The starting design is a nanobody (VHH) modelled against a transcriptional regulator from Pseudomonadota, possibly just one domain of that protein. Every structure and binding effect described here is a computational prediction, with no experimental measurement behind it.

Target sequence: MGIIKKETNVTPTFSEKPTPEEVKAARINAGLTQVQAAARFGYSLRNWQAKEDAGSNGRSLSIGEYELLLLMGNSHPTLVATHRVVTKLTNK

Starting nanobody: EVKLVESGGGLVQPGGSLRLSCAASGSISGFLFMGWYRQTPGKQRDLVADIYNSGYKDYGDSVKGRFTISRDNTKNTVYLQMNSLKPEDTAVYYCYGLTGSRQKYWGQGTQVTVSS

In silico complex, binder last:
């Protein structure tokens, strides 16, 4: 009995954290206010605002958080995401 | 690679109108946003208008109520309708965009001159 070895070739989408301009654009395309984005990602409003501030170079989103935000806005360069839909067998 | 080409600039009298177009050589669906900046001699480029992939629009304070940005994804073109033009609107207008792949594109610019 052989063990099936699964090899996944993982290529990162981005090598650097997003700039403040990129965070802002991804949030807007996701249809979120800054308050909503902060809440969704577990940050305070003040902390989120810093991520969109060009003067705060050390406090961007992580690459994974940025990818999620892009997916929420249907703006990810290689992936799409959809909400899970529960289909019921009833007519109007 | 996408190229952005502006058109529609020219000479117009105060109070007149112009419509700028920014035609992309490829699909604009990959842009996070596209927009217009303008530059007057001796000054930095200023934001005129942005349109985001979501349809959200943002305008510079000096053009609100007079300028309208719009997009036609089937023609891969972004438009700037400029009404009630003033001499201070005289500038080179640049189309630009930022893609989800973190690439920035700038057009070559089109001159708008508002003068009697």

Residues are numbered sequentially along each chain, not by an antibody numbering scheme.

The nanobody sits mainly against the target helix that carries Glu21, Glu22, Ala25, Ile28 and Asn29. From CDR1, Leu32 and Phe33 both rest on target Ala25, and Phe33 also meets Glu21. From CDR2, Tyr52 covers target Ala25 and Ile28, with Tyr56 also against Ile28. The backbones of binder residues 32, 53 and 54 hydrogen-bond to target Asn29.

In CDR3, Leu98 lies against target Glu21 and Glu22, while Lys104 forms a salt bridge with Glu21 and Arg102 with Glu22. Arg102 also reaches a neighbouring target loop, touching Phe14 and Glu16 and hydrogen-bonding to the backbone of Glu16 and Lys17.

Each variant mutates the running best, which at first is the starting design, and is compared with it.

## Variant 1: Y52I

What happens to predicted binding when Y52I replaces a CDR2 tyrosine with isoleucine?

Result: Predicted binding is far weaker. Tyr52 lies across target Ala25 and Ile28, whereas the isoleucine variant cannot be placed on the target with confidence. Both side chains can make hydrophobic contacts, so the flat shape and reach of the ring probably matter, though there is no reliable structure to confirm it. Tyr52 stays.

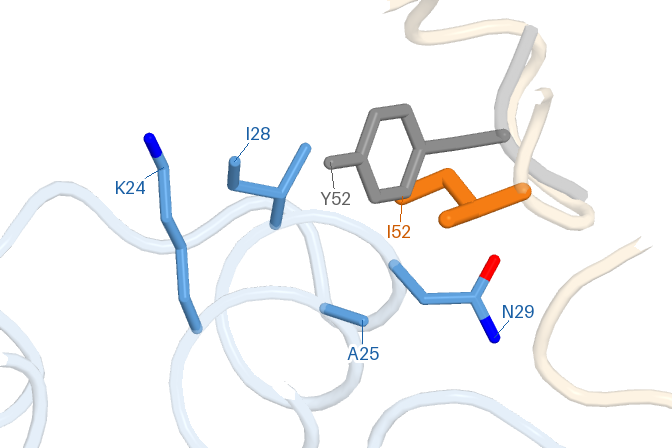
Y52I near target Lys24, Ala25, Ile28 and Asn29, with the old side chain gray, the new one orange and the target's residues blue. In every panel, a dashed line is a polar contact in that particular model; the description keeps to bonds found in a majority of the models.

## Variant 2: G100M

How does the design respond to G100M, which gives a CDR3 glycine a long, flexible side chain?

Result: Predicted affinity increases. Gly100 only grazes target Phe14, Leu70, Ser75 and Pro77, while methionine settles against Ser75 and Pro77 in a target loop. Proline's ring offers a nonpolar surface, and covering it plausibly accounts for the gain. G100M is carried forward in the running best.

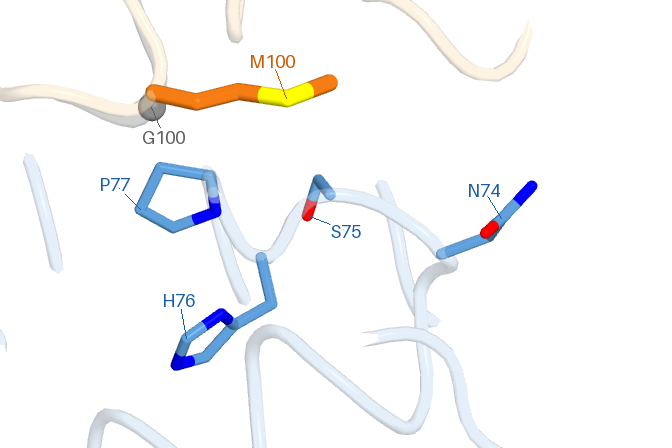
G100M beside target Asn74, Ser75, His76 and Pro77.

## Variant 3: L32N

L32N exchanges a CDR1 leucine for a polar residue of similar size. What is the predicted effect?

Result: There is a large decrease in predicted affinity. Binder residue 32 keeps its backbone hydrogen bond to target Asn29 but loses its contact with Ala25. A new contact between binder Arg102 and target Tyr66 does not compensate. The likely reason is that an amide, which needs hydrogen-bonding partners, is a poor match for alanine's methyl group. Leu32 is retained.

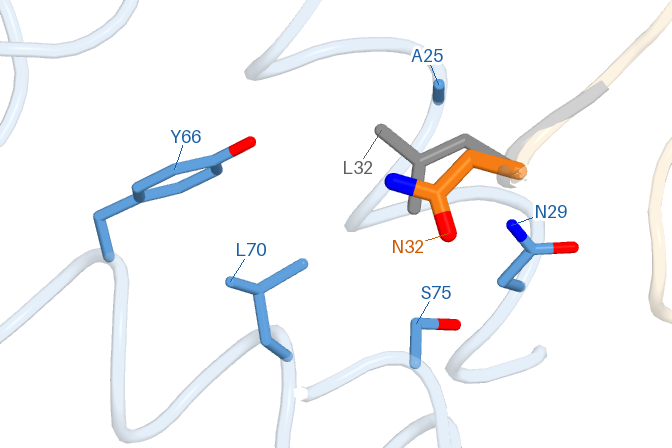
L32N with target Ala25, Asn29, Tyr66, Leu70 and Ser75.

## Variant 4: S54N

What follows when S54N turns a small CDR2 hydroxyl side chain into an amide?

Result: The variant is predicted to bind more strongly. Like serine, Asn54 touches target Asn29 and hydrogen-bonds to it through the binder backbone. It adds hydrogen bonds to the target backbone at Ile28 and Asn29, and binder Tyr52 now meets Asn29 too. Backbone carbonyls near the end of a helix often lack partners, and the amide appears well placed to supply one. The running best becomes S54N/G100M.

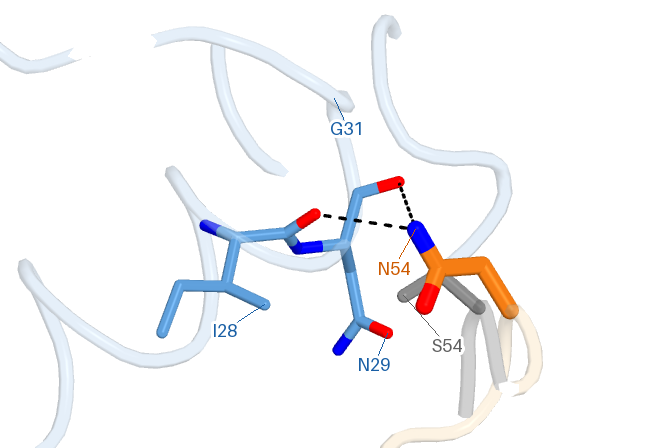
S54N next to target Ile28, Asn29 and Gly31.

## Variant 5: L32M

Where does predicted affinity go with L32M, which puts a longer, unbranched nonpolar side chain in CDR1?

Result: It stays about the same. Met32 preserves leucine's contact with target Ala25 and the backbone hydrogen bond to Asn29, and extends to Ala26, Leu70 and Ser75. Meanwhile, binder Leu98 loses contact with target Glu21. Taken with L32N, this suggests that nonpolar cover over Ala25 is what counts, and that touching more residues need not help. The running best keeps Leu32.

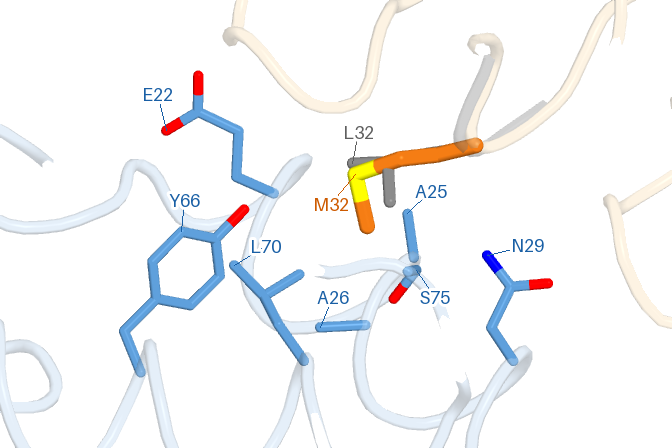
L32M among target Glu22, Ala25, Ala26, Asn29, Tyr66, Leu70 and Ser75.

## Variant 6: M100G

Now that Asn54 is present, what does M100G do by returning this CDR3 position to glycine?

Result: Predicted binding becomes much weaker. Methionine's packing against target Ser75 and Pro77 gives way to glancing contacts, and binder Asn54 loses its hydrogen bond to the backbone of target Asn29. The reversal agrees with variant 2 and hints that Met100 also steadies the way CDR2 sits. Met100 remains.

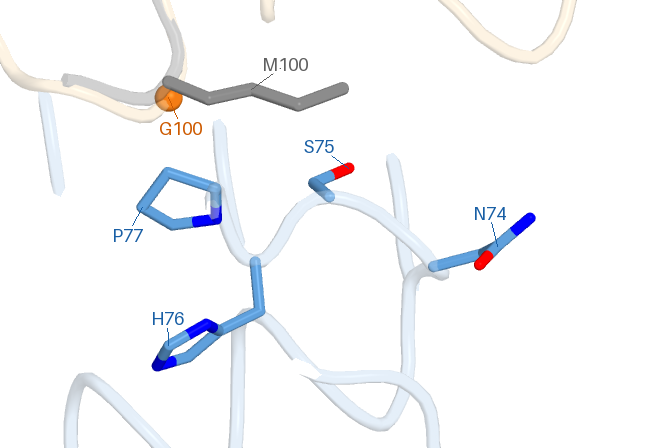
M100G beside target Asn74, Ser75, His76 and Pro77.

## Variant 7: F33M

F33M trades an aromatic ring in CDR1 for a flexible chain. How does the design fare?

Result: Predicted affinity is essentially unchanged. Phe33 rests on target Glu21 and Ala25, but methionine merely brushes Ala25, and binder Tyr52 loses its contact with Asn29. The contacts alone would suggest a penalty, so they do not explain the outcome. The ring may simply contribute little. Phe33 is kept.

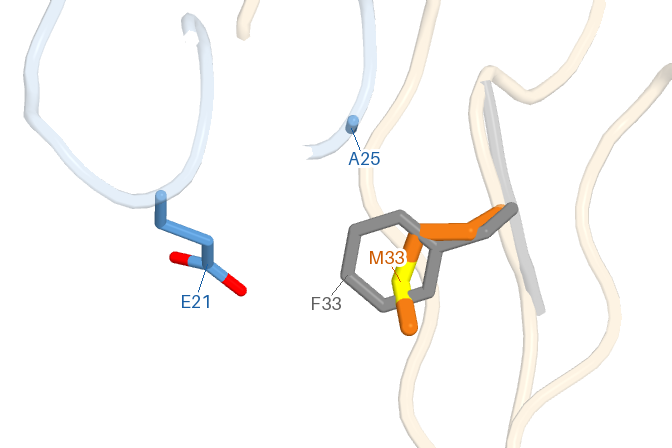
F33M near target Glu21 and Ala25.

## Variant 8: Y56H

What is the effect of Y56H, which gives this CDR2 position a smaller, more polar ring?

Result: Predicted binding is about as strong as before. Histidine lies against target Ile28 just as tyrosine does. Either ring seems able to provide this contact, with no evident need for the tyrosine hydroxyl. The running best is unchanged.

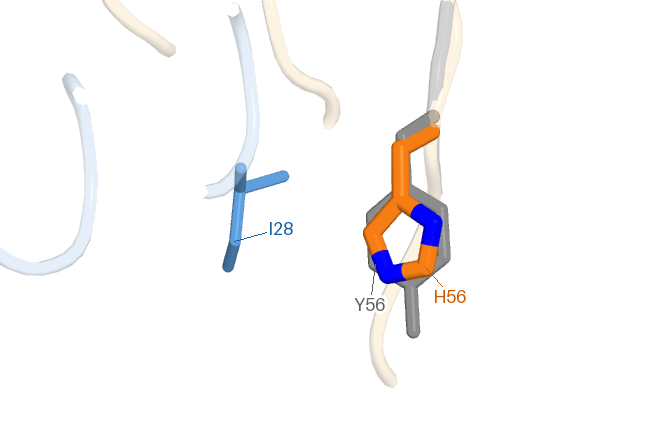
Y56H alongside target Ile28.

## Variant 9: Y96H

How does a tyrosine-to-histidine mutation play out at the base of CDR3, in Y96H?

Result: No clear change in affinity is predicted. In the running best, Tyr96 hydrogen-bonds to target Glu21. The shorter histidine makes no consistent contact with the target, and binder Leu98 also loses touch with Glu21. That hydrogen bond appears dispensable, perhaps because water can replace it and binder Lys104 still pairs with the glutamate. Tyr96 stays.

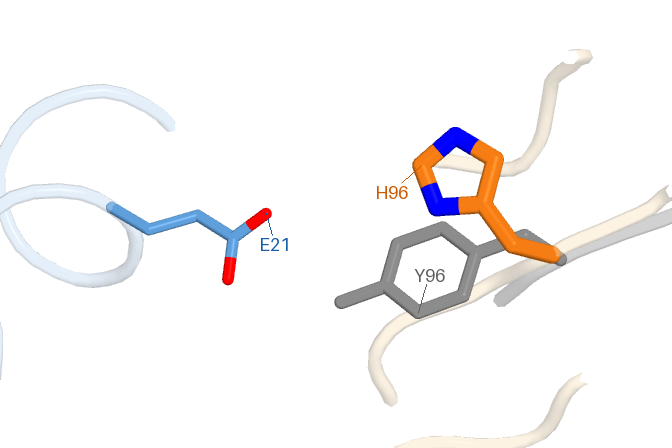
Y96H near target Glu21.

## Variant 10: Y52A

What does the model predict for Y52A, which trims a CDR2 side chain to a methyl group?

Result: Predicted affinity decreases sharply. Tyr52 spans target Ala25, Ile28 and Asn29, while alanine scarcely reaches the latter pair. Elsewhere, binder Leu32 gains contact with target Leu70 and binder Leu98 loses Glu21. Together with Y52I, this points to the ring's broad cover of the helix as a major support of the interface. Tyr52 is retained.

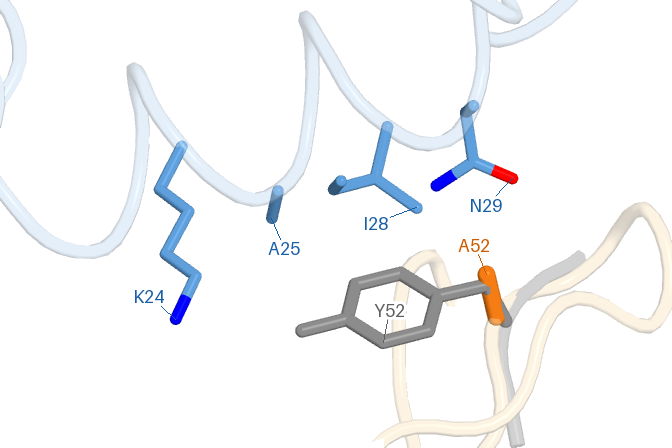
Y52A with target Lys24, Ala25, Ile28 and Asn29.

## Variant 11: N54R

N54R places a long, positively charged side chain in CDR2. Which way does predicted binding move?

Result: It is weaker. Arg54 still hydrogen-bonds to the backbone of target Asn29, but asparagine's bond to Ile28 and its other contacts with Asn29 are gone. Binder Tyr52 also loses Asn29, and Lys104 loses its salt bridge to target Glu21. In exchange, binder Asn53 touches Asn29 and Asp58 pairs with target Lys24. Arginine is probably too long to reproduce the amide's close hydrogen bonding. Asn54 stays.

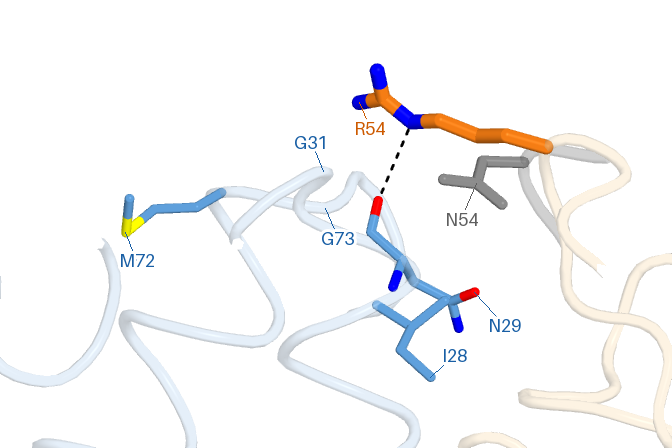
N54R near target Ile28, Asn29, Gly31, Met72 and Gly73.

## Variant 12: Y52W

What happens when Y52W keeps this CDR2 position aromatic but enlarges the ring system?

Result: Much weaker binding is predicted. In place of tyrosine's fit over target Ala25, Ile28 and Asn29, the tryptophan variant yields no dependable binding arrangement. Crowding is possible but cannot be confirmed. Since alanine, isoleucine and tryptophan all fall well short, the site seems to select for tyrosine's particular size and shape, and the running best keeps it.

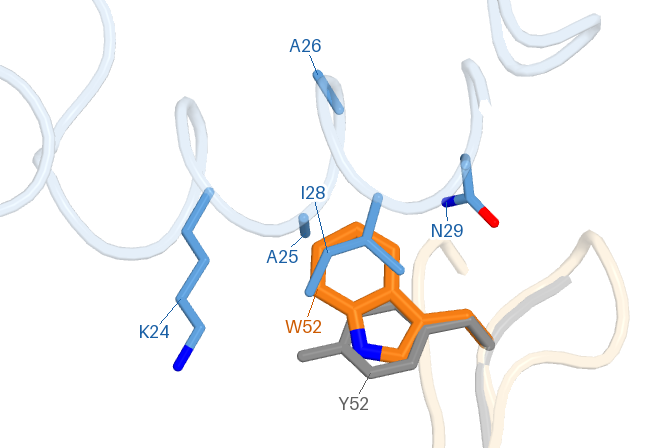
Y52W laid onto the earlier design's pose, with target Lys24, Ala25, Ala26, Ile28 and Asn29.

## Variant 13: K104R

K104R swaps one positive side chain for another in CDR3. What does that do to predicted affinity?

Result: Predicted affinity increases. Lys104 forms a salt bridge with target Glu21 alone. Arginine pairs with both Glu21 and Glu22, rests against Glu22 and hydrogen-bonds to Thr19, while binder Tyr96 gains packing against Glu21. The charge is the same, so the benefit likely comes from the broad guanidinium group, which can donate hydrogen bonds in several directions. The running best is now S54N/G100M/K104R.

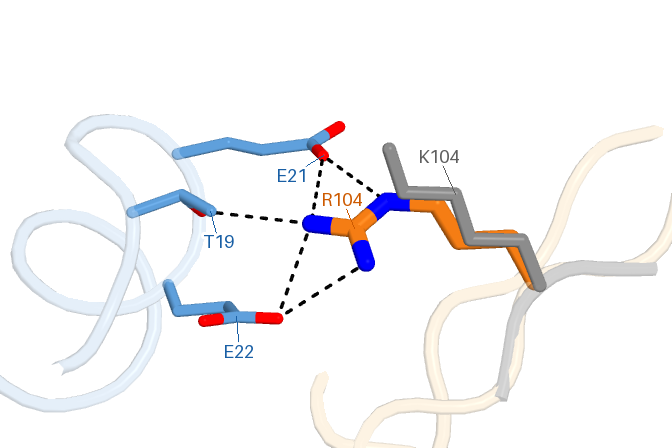
K104R with target Thr19, Glu21 and Glu22.

## Variant 14: N54R

How does N54R behave in a design that now carries Arg104?

Result: Predicted binding is again weaker. Arg54 touches target Asn29 and Gly31 and hydrogen-bonds to the Asn29 backbone, and the contacts of binder Asn53 with Asn29 and Asp58 with Lys24 reappear. Both N54R variants lose the hydrogen bond to the target Ile28 backbone and the one from residue 54's own backbone to Asn29, making these the likeliest cause. Asn54 is kept.

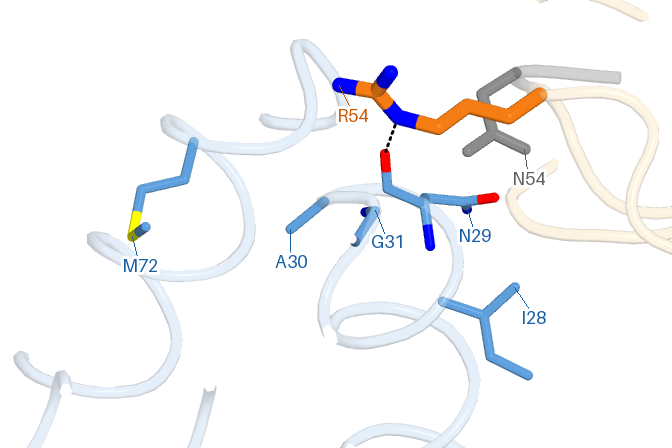
N54R near target Ile28, Asn29, Ala30, Gly31 and Met72.

## Variant 15: F33Y

What comes of F33Y, which adds a hydroxyl group to the CDR1 ring?

Result: Predicted affinity holds roughly level. Tyr33 keeps phenylalanine's contacts with target Glu21 and Ala25 and adds a hydrogen bond to Glu21. That bond may only repay the cost of displacing water. With methionine also tolerated, this position looks permissive. Phe33 remains.

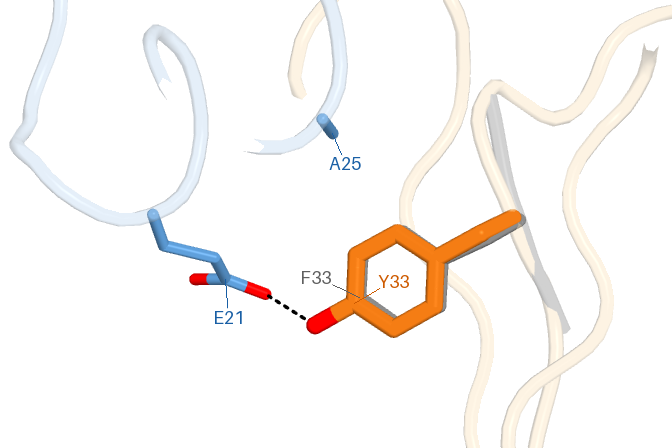
F33Y beside target Glu21 and Ala25.

## Variant 16: L98F

How is predicted binding affected when L98F replaces a CDR3 leucine with a larger, rigid ring?

Result: It is far weaker. Leu98 lies against target Glu21 and Glu22, but phenylalanine retains only Glu22. Binder Tyr96 loses both its hydrogen bond and its packing with Glu21, and Arg104 loses its bond to target Thr19. The ring probably disturbs the arrangement around the glutamates as a whole, since losing the Tyr96 and Leu98 contacts with Glu21 was tolerated in variant 9. Leu98 stays.

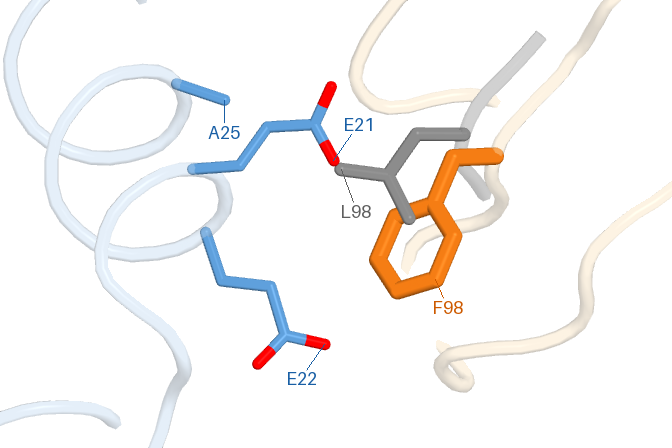
L98F with target Glu21, Glu22 and Ala25.

## The overall best

The best design is S54N/G100M/K104R. It is predicted to bind far more strongly than the starting nanobody, and its interface is modelled with confidence.

Final sequence: EVKLVESGGGLVQPGGSLRLSCAASGSISGFLFMGWYRQTPGKQRDLVADIYNNGYKDYGDSVKGRFTISRDNTKNTVYLQMNSLKPEDTAVYYCYGLTMSRQRYWGQGTQVTVSS

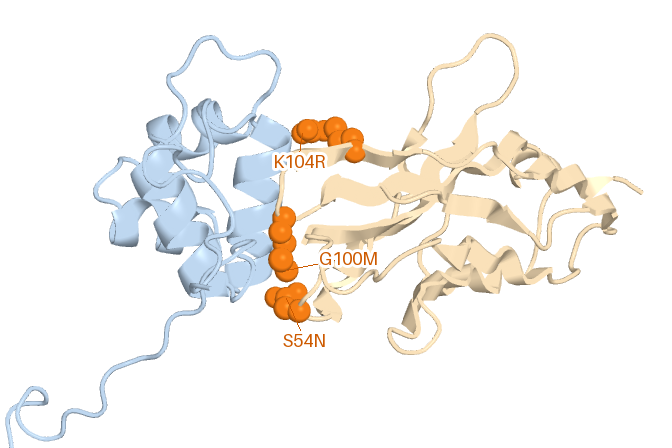
The whole final complex, with the target pale blue, the binder pale orange and the side chains that differ from the start as orange spheres.

## What this target wants from a binder

The predictions favor close nonpolar cover of the target helix. That means tyrosine at binder position 52, over Ala25, Ile28 and Asn29, and leucine or methionine at position 32, against Ala25. At position 100, they favor a side chain such as methionine that reaches target Ser75 and Pro77.

On the polar side, they favor asparagine at binder position 54, bonding to the target backbone at Ile28 and Asn29, and arginine at 104, engaging Thr19, Glu21 and Glu22. Leucine at 98 fits beside those glutamates. Binder Arg102 also pairs with Glu22, but it is never mutated, so its contribution is untested. Positions 33, 56 and 96 accept the substitutions tried without a clear predicted gain or loss.

The predictions argue against alanine, isoleucine or tryptophan at binder position 52, asparagine at 32, arginine at 54, phenylalanine at 98 and glycine at 100.